# Interface edits in a minibinder against an EFTu-like domain

The target was a bacterial translation elongation factor EFTu-like domain-containing protein.

Target sequence: MIGMLDAIEKEVILGKALVQDIFKVSKVGTIAGCRVTDGLIRRQAKARLIRDAVVVWEGDISSLKRFKEDAAEVRLGFECGISLANFNDLKVGDEIEAFVIERTAATEL

Starting binder: MSAKEFIAFLERLWEENKGKFEDEEDKRNAEEDLRRAKRRLRRLERRGREDPAILRRLNWYALFIFYIYFPNQ

Predicted starting complex, target first:
Amino acid sequence: MIGMLDAIEKEVILGKALVQDIFKVSKVGTIAGCRVTDGLIRRQAKARLIRDAVVVWEGDISSLKRFKEDAAEVRLGFECGISLANFNDLKVGDEIEAFVIERTAATEL
Amino acid sequence: MSAKEFIAFLERLWEENKGKFEDEEDKRNAEEDLRRAKRRLRRLERRGREDPAILRRLNWYALFIFYIYFPNQ
Repeated sequence: MIGMLDAIEKEVILGKALVQDIFKVSKVGTIAGCRVTDGLIRRQAKARLIRDAVVVWEGDISSLKRFKEDAAEVRLGFECGISLANFNDLKVGDEIEAFVIERTAATEL
Repeated sequence: MSAKEFIAFLERLWEENKGKFEDEEDKRNAEEDLRRAKRRLRRLERRGREDPAILRRLNWYALFIFYIYFPNQ
């Protein structure tokens, strides 16, 4: 029974980060210097790029860094470096919204 | 660490590592990034107050710039 209900998936919003700086590195691409403004950003999360209240891109996070190390998660009020998979058109003022797809085990629908 | 100390740290890092770049565009970008970081640090220094959030931002900029260009340091 649980195996059939494990196909129920929903989107859970984790947090948002505001892009404050752009860094371009030849072997990595574009890295957004961000501050987490709501909730948290998790490395394994999916991301939306919001510009002028419009979603302009959605995909995977390719890197999340706090300082010198890759970070599993960065929480409200902290800065981080975020790179997005195959997307380099980041601009100061963009928002990155982190979310996950959770599979919910349900006893009844 | 104070803004003045971070500026000196960034200047030392630049002098020690500027000859190690393999890509000239990365070198130009790193120099520009460091120049911008120093301007922010000098502005915060002139405000004359230590705010934990501002100091955290200064620390983040200093270390992050260093490690995006020299990840094995």

All structures and effects on binding were computational predictions, not measurements.

## The binder's second and third helices

The first step put phenylalanine in place of Trp60 and valine in place of Ile68. Trp60 had touched target Gly33, Phe67, Glu79 and Cys80 and hydrogen-bonded to the Arg66 backbone; Ile68 had touched target Phe23, Val25 and Ile31. The prediction read as a large gain in affinity, and this became the running best. Phe60 retained target Phe67, Glu79 and Cys80, while Val68 retained Val25 and Ile31. Smaller hydrophobic groups may have seated the third helix better, though neither edit was isolated.

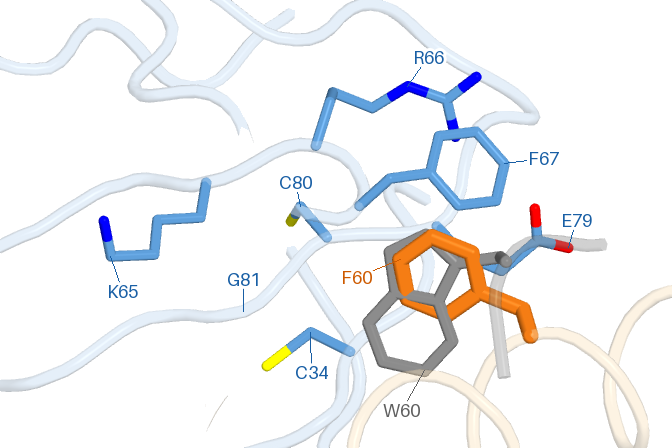
Phenylalanine in place of Trp60 near target Arg66, Phe67, Glu79 and Cys80, with the old side chain gray, the new one orange and the target blue. Here and below, any dashes link polar atoms that lie close in one sampled model; the text follows the consensus of the predictions, so the two can differ.

Next came aspartate in place of Asn29, which had bonded to the target's Lys24 backbone, and lysine in place of Asp33, which had touched target Phe23. Following these edits, predicted binding was much weaker. Asp29 lost the bond, and Lys33 formed a salt bridge with target Asp21 while binder Arg40 lost its own, suggesting competition for one carboxylate.

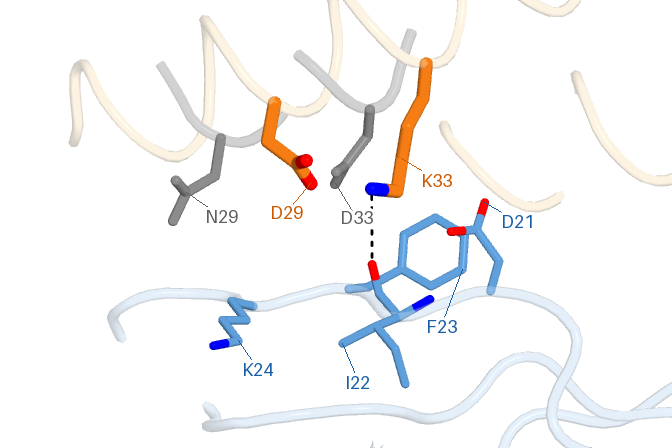
Lysine in place of Asp33 and aspartate in place of Asn29, near target Asp21 through Lys24.

The third step placed alanine instead of Asp33, beside target Phe23, and phenylalanine in place of Tyr61, which had touched target Gln20, Asp21, Gly33, Cys34 and Glu79. The variant was classed as affinity-enhancing in the model and carried forward. Ala33 still met target Phe23; Phe61 kept most neighbors but lacked tyrosine's hydrogen bonds to target Gln20 and Cys34. Shedding polar groups may have made this surface easier to bury.

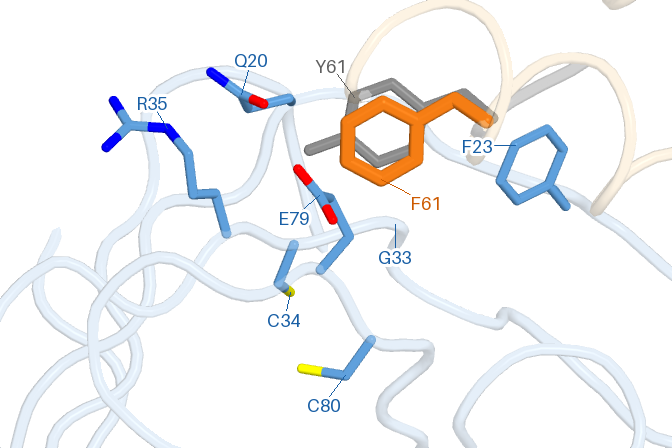
Phenylalanine in place of Tyr61, near target Gln20, Gly33, Cys34 and Glu79.

## Around target Phe23, Val25 and Lys68

Valine in place of Ile65, a neighbor of target Phe23, accompanied aspartate in place of Tyr69, which had lain against target Lys24 and Val25 and bonded to the Lys24 backbone. The prediction pointed to a large loss in affinity. No reliable pose emerged, perhaps because a short, charged group could replace neither tyrosine's packing nor its reach.

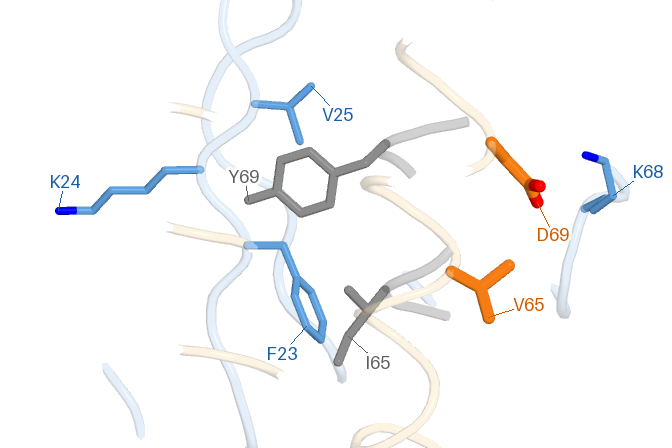
Aspartate in place of Tyr69 and valine in place of Ile65, overlaid on the earlier pose near target Phe23, Lys24 and Val25.

Phenylalanine in place of Ile65, beside target Phe23, was paired with methionine in place of Phe70, which had no stable target contact. After these edits, the binder was expected to bind much more weakly. Phe65 still touched target Phe23 and Met70 remained free, but binder Phe60 lost target Arg66. The bulkier ring may have disturbed the helix's seating.

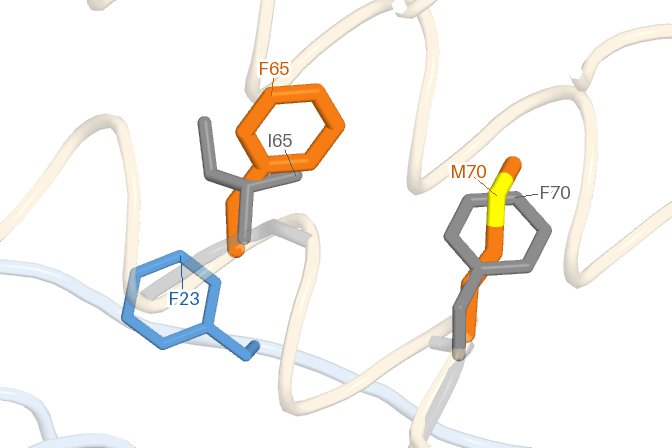
Phenylalanine in place of Ile65 and methionine in place of Phe70, with target Phe23.

The next step put serine in place of Arg36, which had bound target Asp21 and the Ile22 backbone, and leucine in place of Tyr69, the partner of target Lys24 and Val25. The variant was computed to be strongly affinity-lowering. Its placement was uncertain, plausibly because both replacements removed long-reaching polar groups.

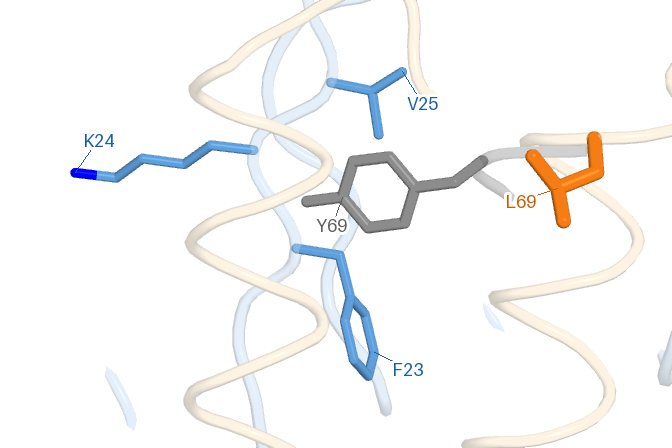
Leucine in place of Tyr69, overlaid on the earlier pose near target Phe23, Lys24 and Val25.

Isoleucine in place of Tyr67, which had touched target Phe67 and Lys68, came with aspartate in place of Gln73, which had grazed target Lys68. The prediction suggested no real difference, and the running best stood. Ile67 kept both neighbors and Asp73 added a backbone hydrogen bond with target Lys68, while some packing elsewhere disappeared. A ring appeared unnecessary at binder position 67.

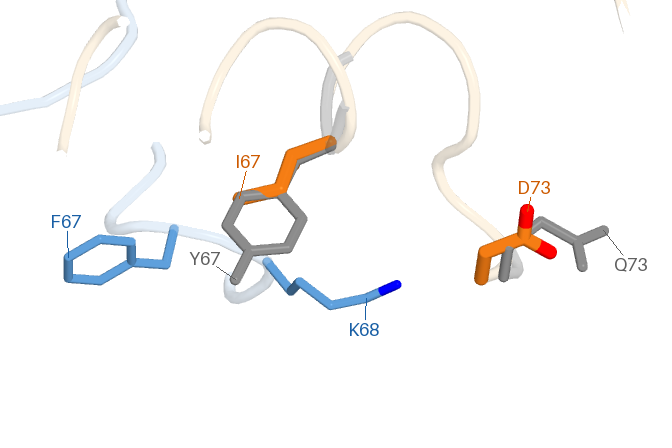
Isoleucine in place of Tyr67 and aspartate in place of Gln73, near target Phe67 and Lys68.

## The aromatic face of the third helix

Arginine in place of Phe60 was combined with alanine in place of Phe61. Together, the rings had covered target Gln20, Gly33, Cys34, Arg66, Phe67, Glu79 and Cys80. Following these edits, modelled binding was far weaker. Arg60 only brushed target Glu79 and Ala61 had no lasting contact, suggesting that a complementary charge could not replace the lost packing.

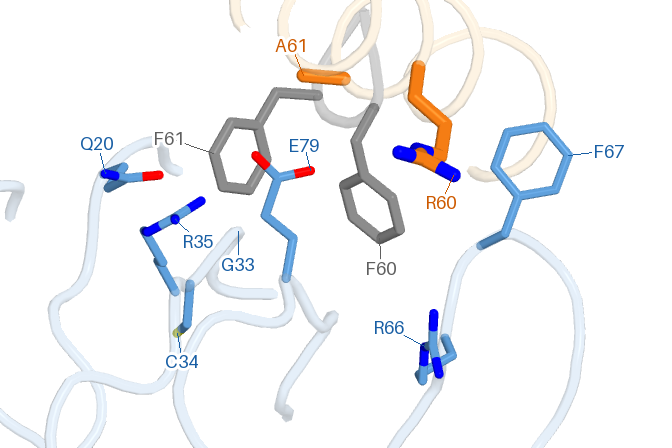
Arginine in place of Phe60 and alanine in place of Phe61, near target Gly33, Cys34, Phe67 and Glu79.

Arginine in place of Phe60 recurred with methionine in place of Tyr69, changing residues that had touched the target's Phe67 patch and Lys24–Val25, respectively. The model marked this variant as strongly affinity-lowering. It found no dependable pose, possibly because two separate anchors were removed together.

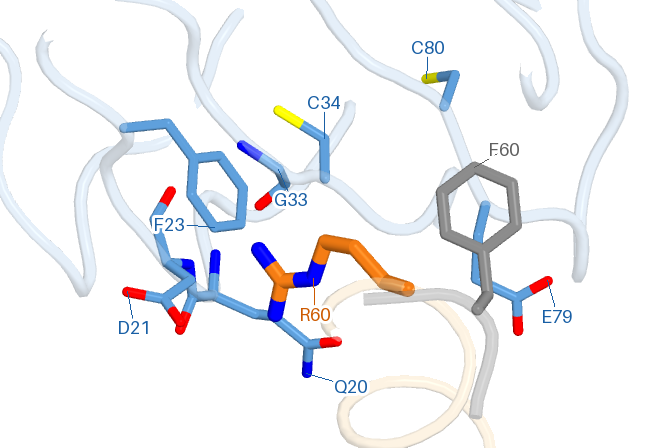
Arginine in place of Phe60, overlaid on the earlier pose near target Gly33, Glu79 and Cys80.

Next were isoleucine in place of Tyr69, which had bonded to target Lys24, and glutamate in place of Gln73, at the fringe of target Lys68. The computed result was a large loss in affinity. The pose shifted: Ile69 made no stable contact, and Glu73 paired with target Arg43 near the like-charged Asp70. As with the other replacements of Tyr69, losing the ring and hydroxyl was a plausible cause.

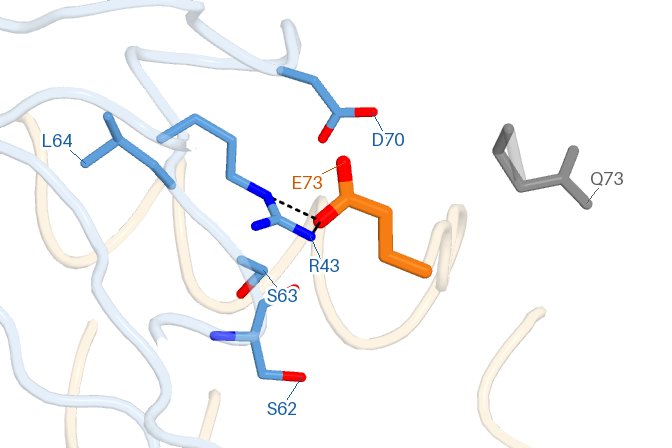
Glutamate in place of Gln73 near target Arg43 and Asp70, with the old binder overlaid on the new pose.

Alanine in place of Arg56, which had bound target Glu79 and the Gly77 backbone, accompanied glycine in place of Phe64, which had touched target Phe23, Ile31, Lys65, Phe67 and Gly81. With these edits, predicted binding was much weaker. Ala56 made a backbone hydrogen bond with target Arg66, and Gly64 scarcely reached target Phe67. Glycine probably left a cavity and loosened the helix, compounding the lost salt bridge.

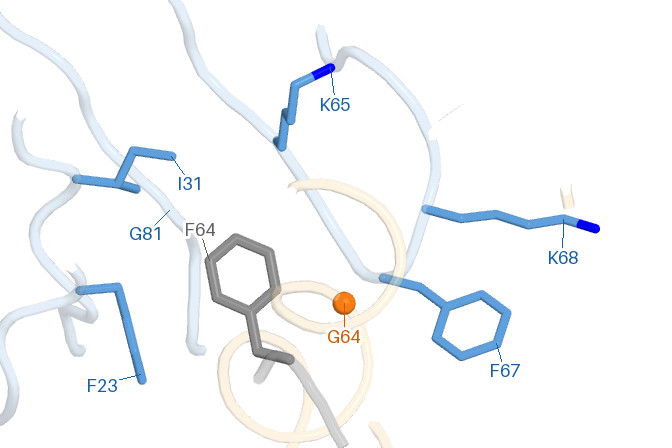
Glycine in place of Phe64, near target Phe23, Ile31, Phe67 and Gly81.

## The target's Ser26 loop and neighboring strands

Proline in place of Asp26, which had hydrogen-bonded to the side chain and backbone of target Ser26, came with phenylalanine in place of Pro71, which had no regular partner. The variant was predicted to be strongly affinity-lowering. It could not be placed reliably; proline would forfeit those bonds and might distort the second helix.

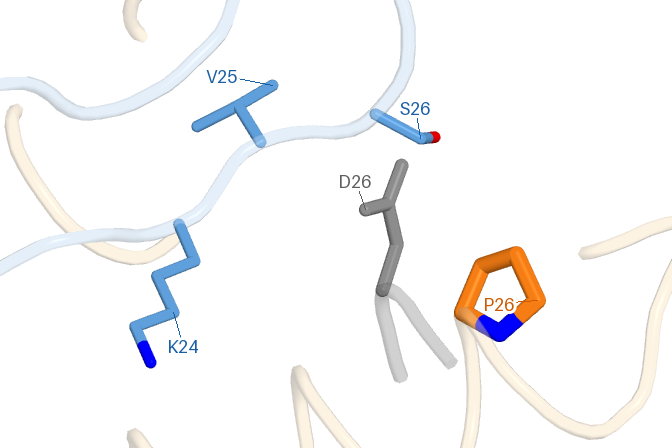
Proline in place of Asp26, overlaid on the earlier pose near target Lys24, Val25 and Ser26.

Tyrosine in place of Arg57, which had touched target Glu79 and the like-charged Arg35, was paired with threonine in place of Phe61, which had covered target Gln20, Gly33, Cys34 and Glu79. The prediction indicated a large loss in affinity. Tyr57 met target Gln20 and Glu79, whereas Thr61 touched only target Phe23. Uncovering the flat patch may have outweighed any relief of repulsion.

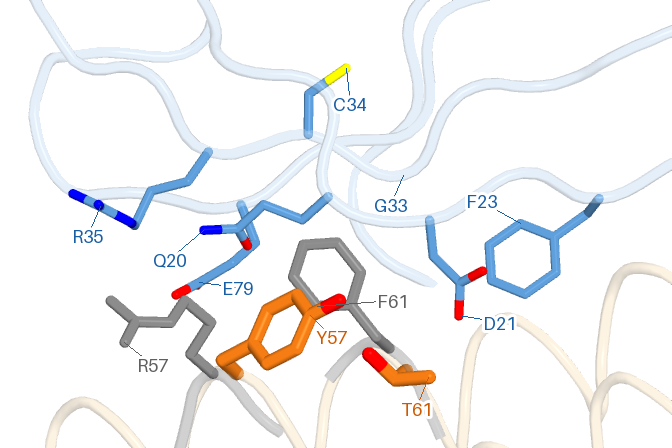
Threonine in place of Phe61 and tyrosine in place of Arg57, near target Gln20, Phe23, Arg35 and Glu79.

Proline in place of Asp26, the partner of target Ser26, returned with lysine in place of Arg40, which had paired with target Asp21. Following these edits, expected binding was far weaker. The pose was again unresolved. Since lysine preserved the charge, proline was the likelier cause, although it was never tested alone.

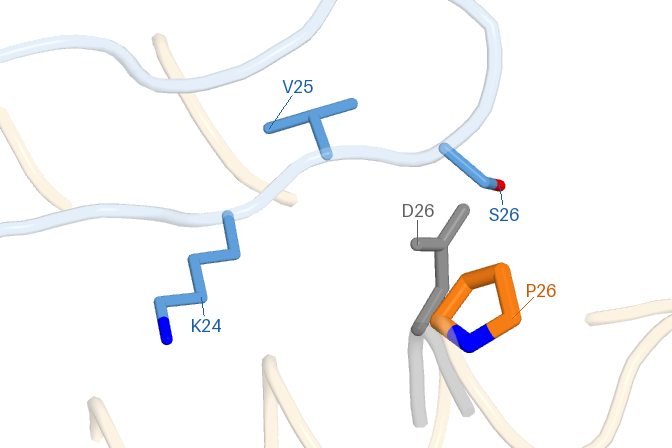
Proline in place of Asp26, laid onto the earlier pose beside target Lys24 through Ser26.

Glutamine in place of Asp23, which had hydrogen-bonded to target Ser26, accompanied leucine in place of the noncontacting Phe70. The variant was modelled as affinity-preserving and was not retained. Gln23 rested against target Ser26 without the bond, and Leu70 stayed free, suggesting that this loop bond was dispensable.

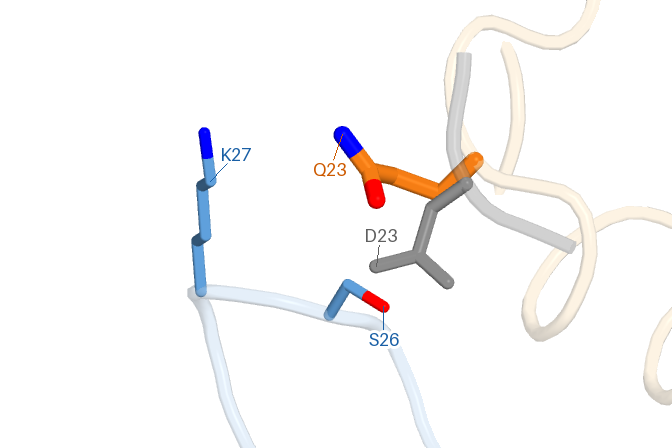
Glutamine in place of Asp23, near target Ser26 and Lys27.

Phenylalanine in place of Lys27, which had no stable target contact, came with methionine in place of Phe64, which had touched target Phe23, Ile31, Lys65, Phe67 and Gly81. The prediction read as a gain in affinity, and both edits entered the running best. Met64 lay against target Phe23, Gly33 and Gly81, while Phe27 remained unengaged. Flexible methionine may have fitted better, but the contacts alone did not explain the gain.

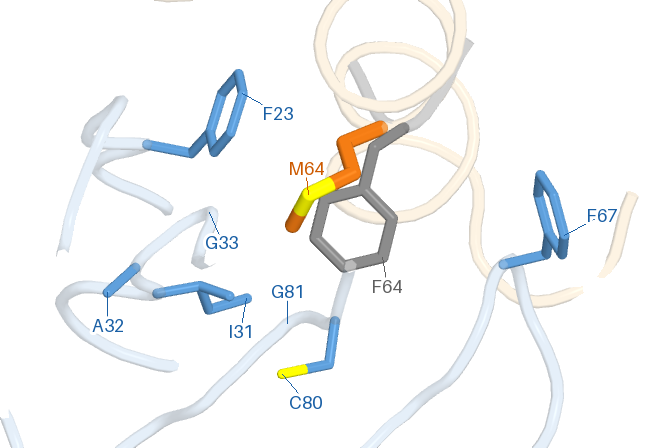
Methionine in place of Phe64, near target Phe23, Ile31, Gly33 and Gly81.

Asparagine in place of Arg36 and threonine in place of Arg40 changed residues that had both formed salt bridges with target Asp21. After these edits, computed binding was much weaker. No trustworthy pose remained, probably because short, neutral side chains could not replace that charge pairing.

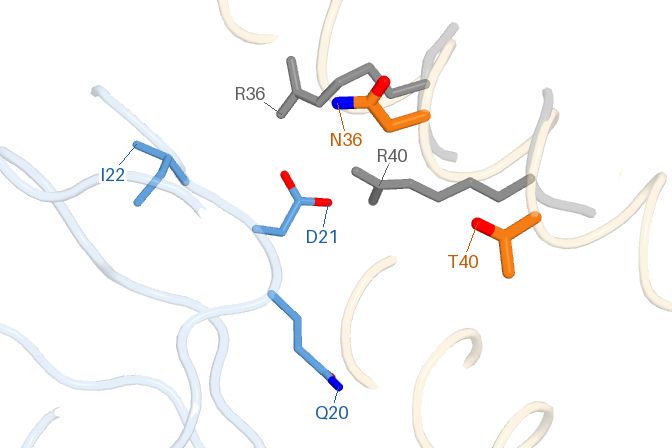
Asparagine in place of Arg36 and threonine in place of Arg40, overlaid on the earlier pose near target Gln20, Asp21 and Ile22.

## The whole interface

The best design carried Phe27, Ala33, Phe60, Phe61, Met64 and Val68, and was predicted to bind far better than the start.

Final binder: MSAKEFIAFLERLWEENKGKFEDEEDFRNAEEALRRAKRRLRRLERRGREDPAILRRLNFFALMIFYVYFPNQ

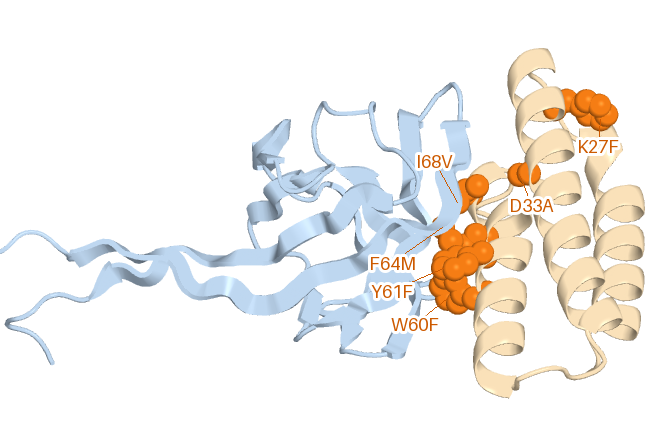
The final complex, with the target pale blue, the binder pale orange and side chains differing from the start as orange spheres.

The predictions favored a hydrophobic binder face: phenylalanines at 60 and 61 over target Gly33, Cys34, Phe67 and Cys80, a substantial nonpolar residue such as methionine at 64, and Ala33, Ile65 and Val68 around target Phe23. Around this core, they favored binder Tyr69 bonding to the target's Lys24 backbone, Asp26 at target Ser26, Arg36 and Arg40 at target Asp21, and Arg56 at target Glu79. Binder positions 23, 67, 70 and 73 tolerated some change.

Because edits came in pairs, individual roles remained inferences. Within that limit, the predictions argued against small residues at binder positions 61 and 64, positive charge at 33 or 60, a ring at 65, proline at 26, and removal of Tyr69 or the arginines facing target Asp21.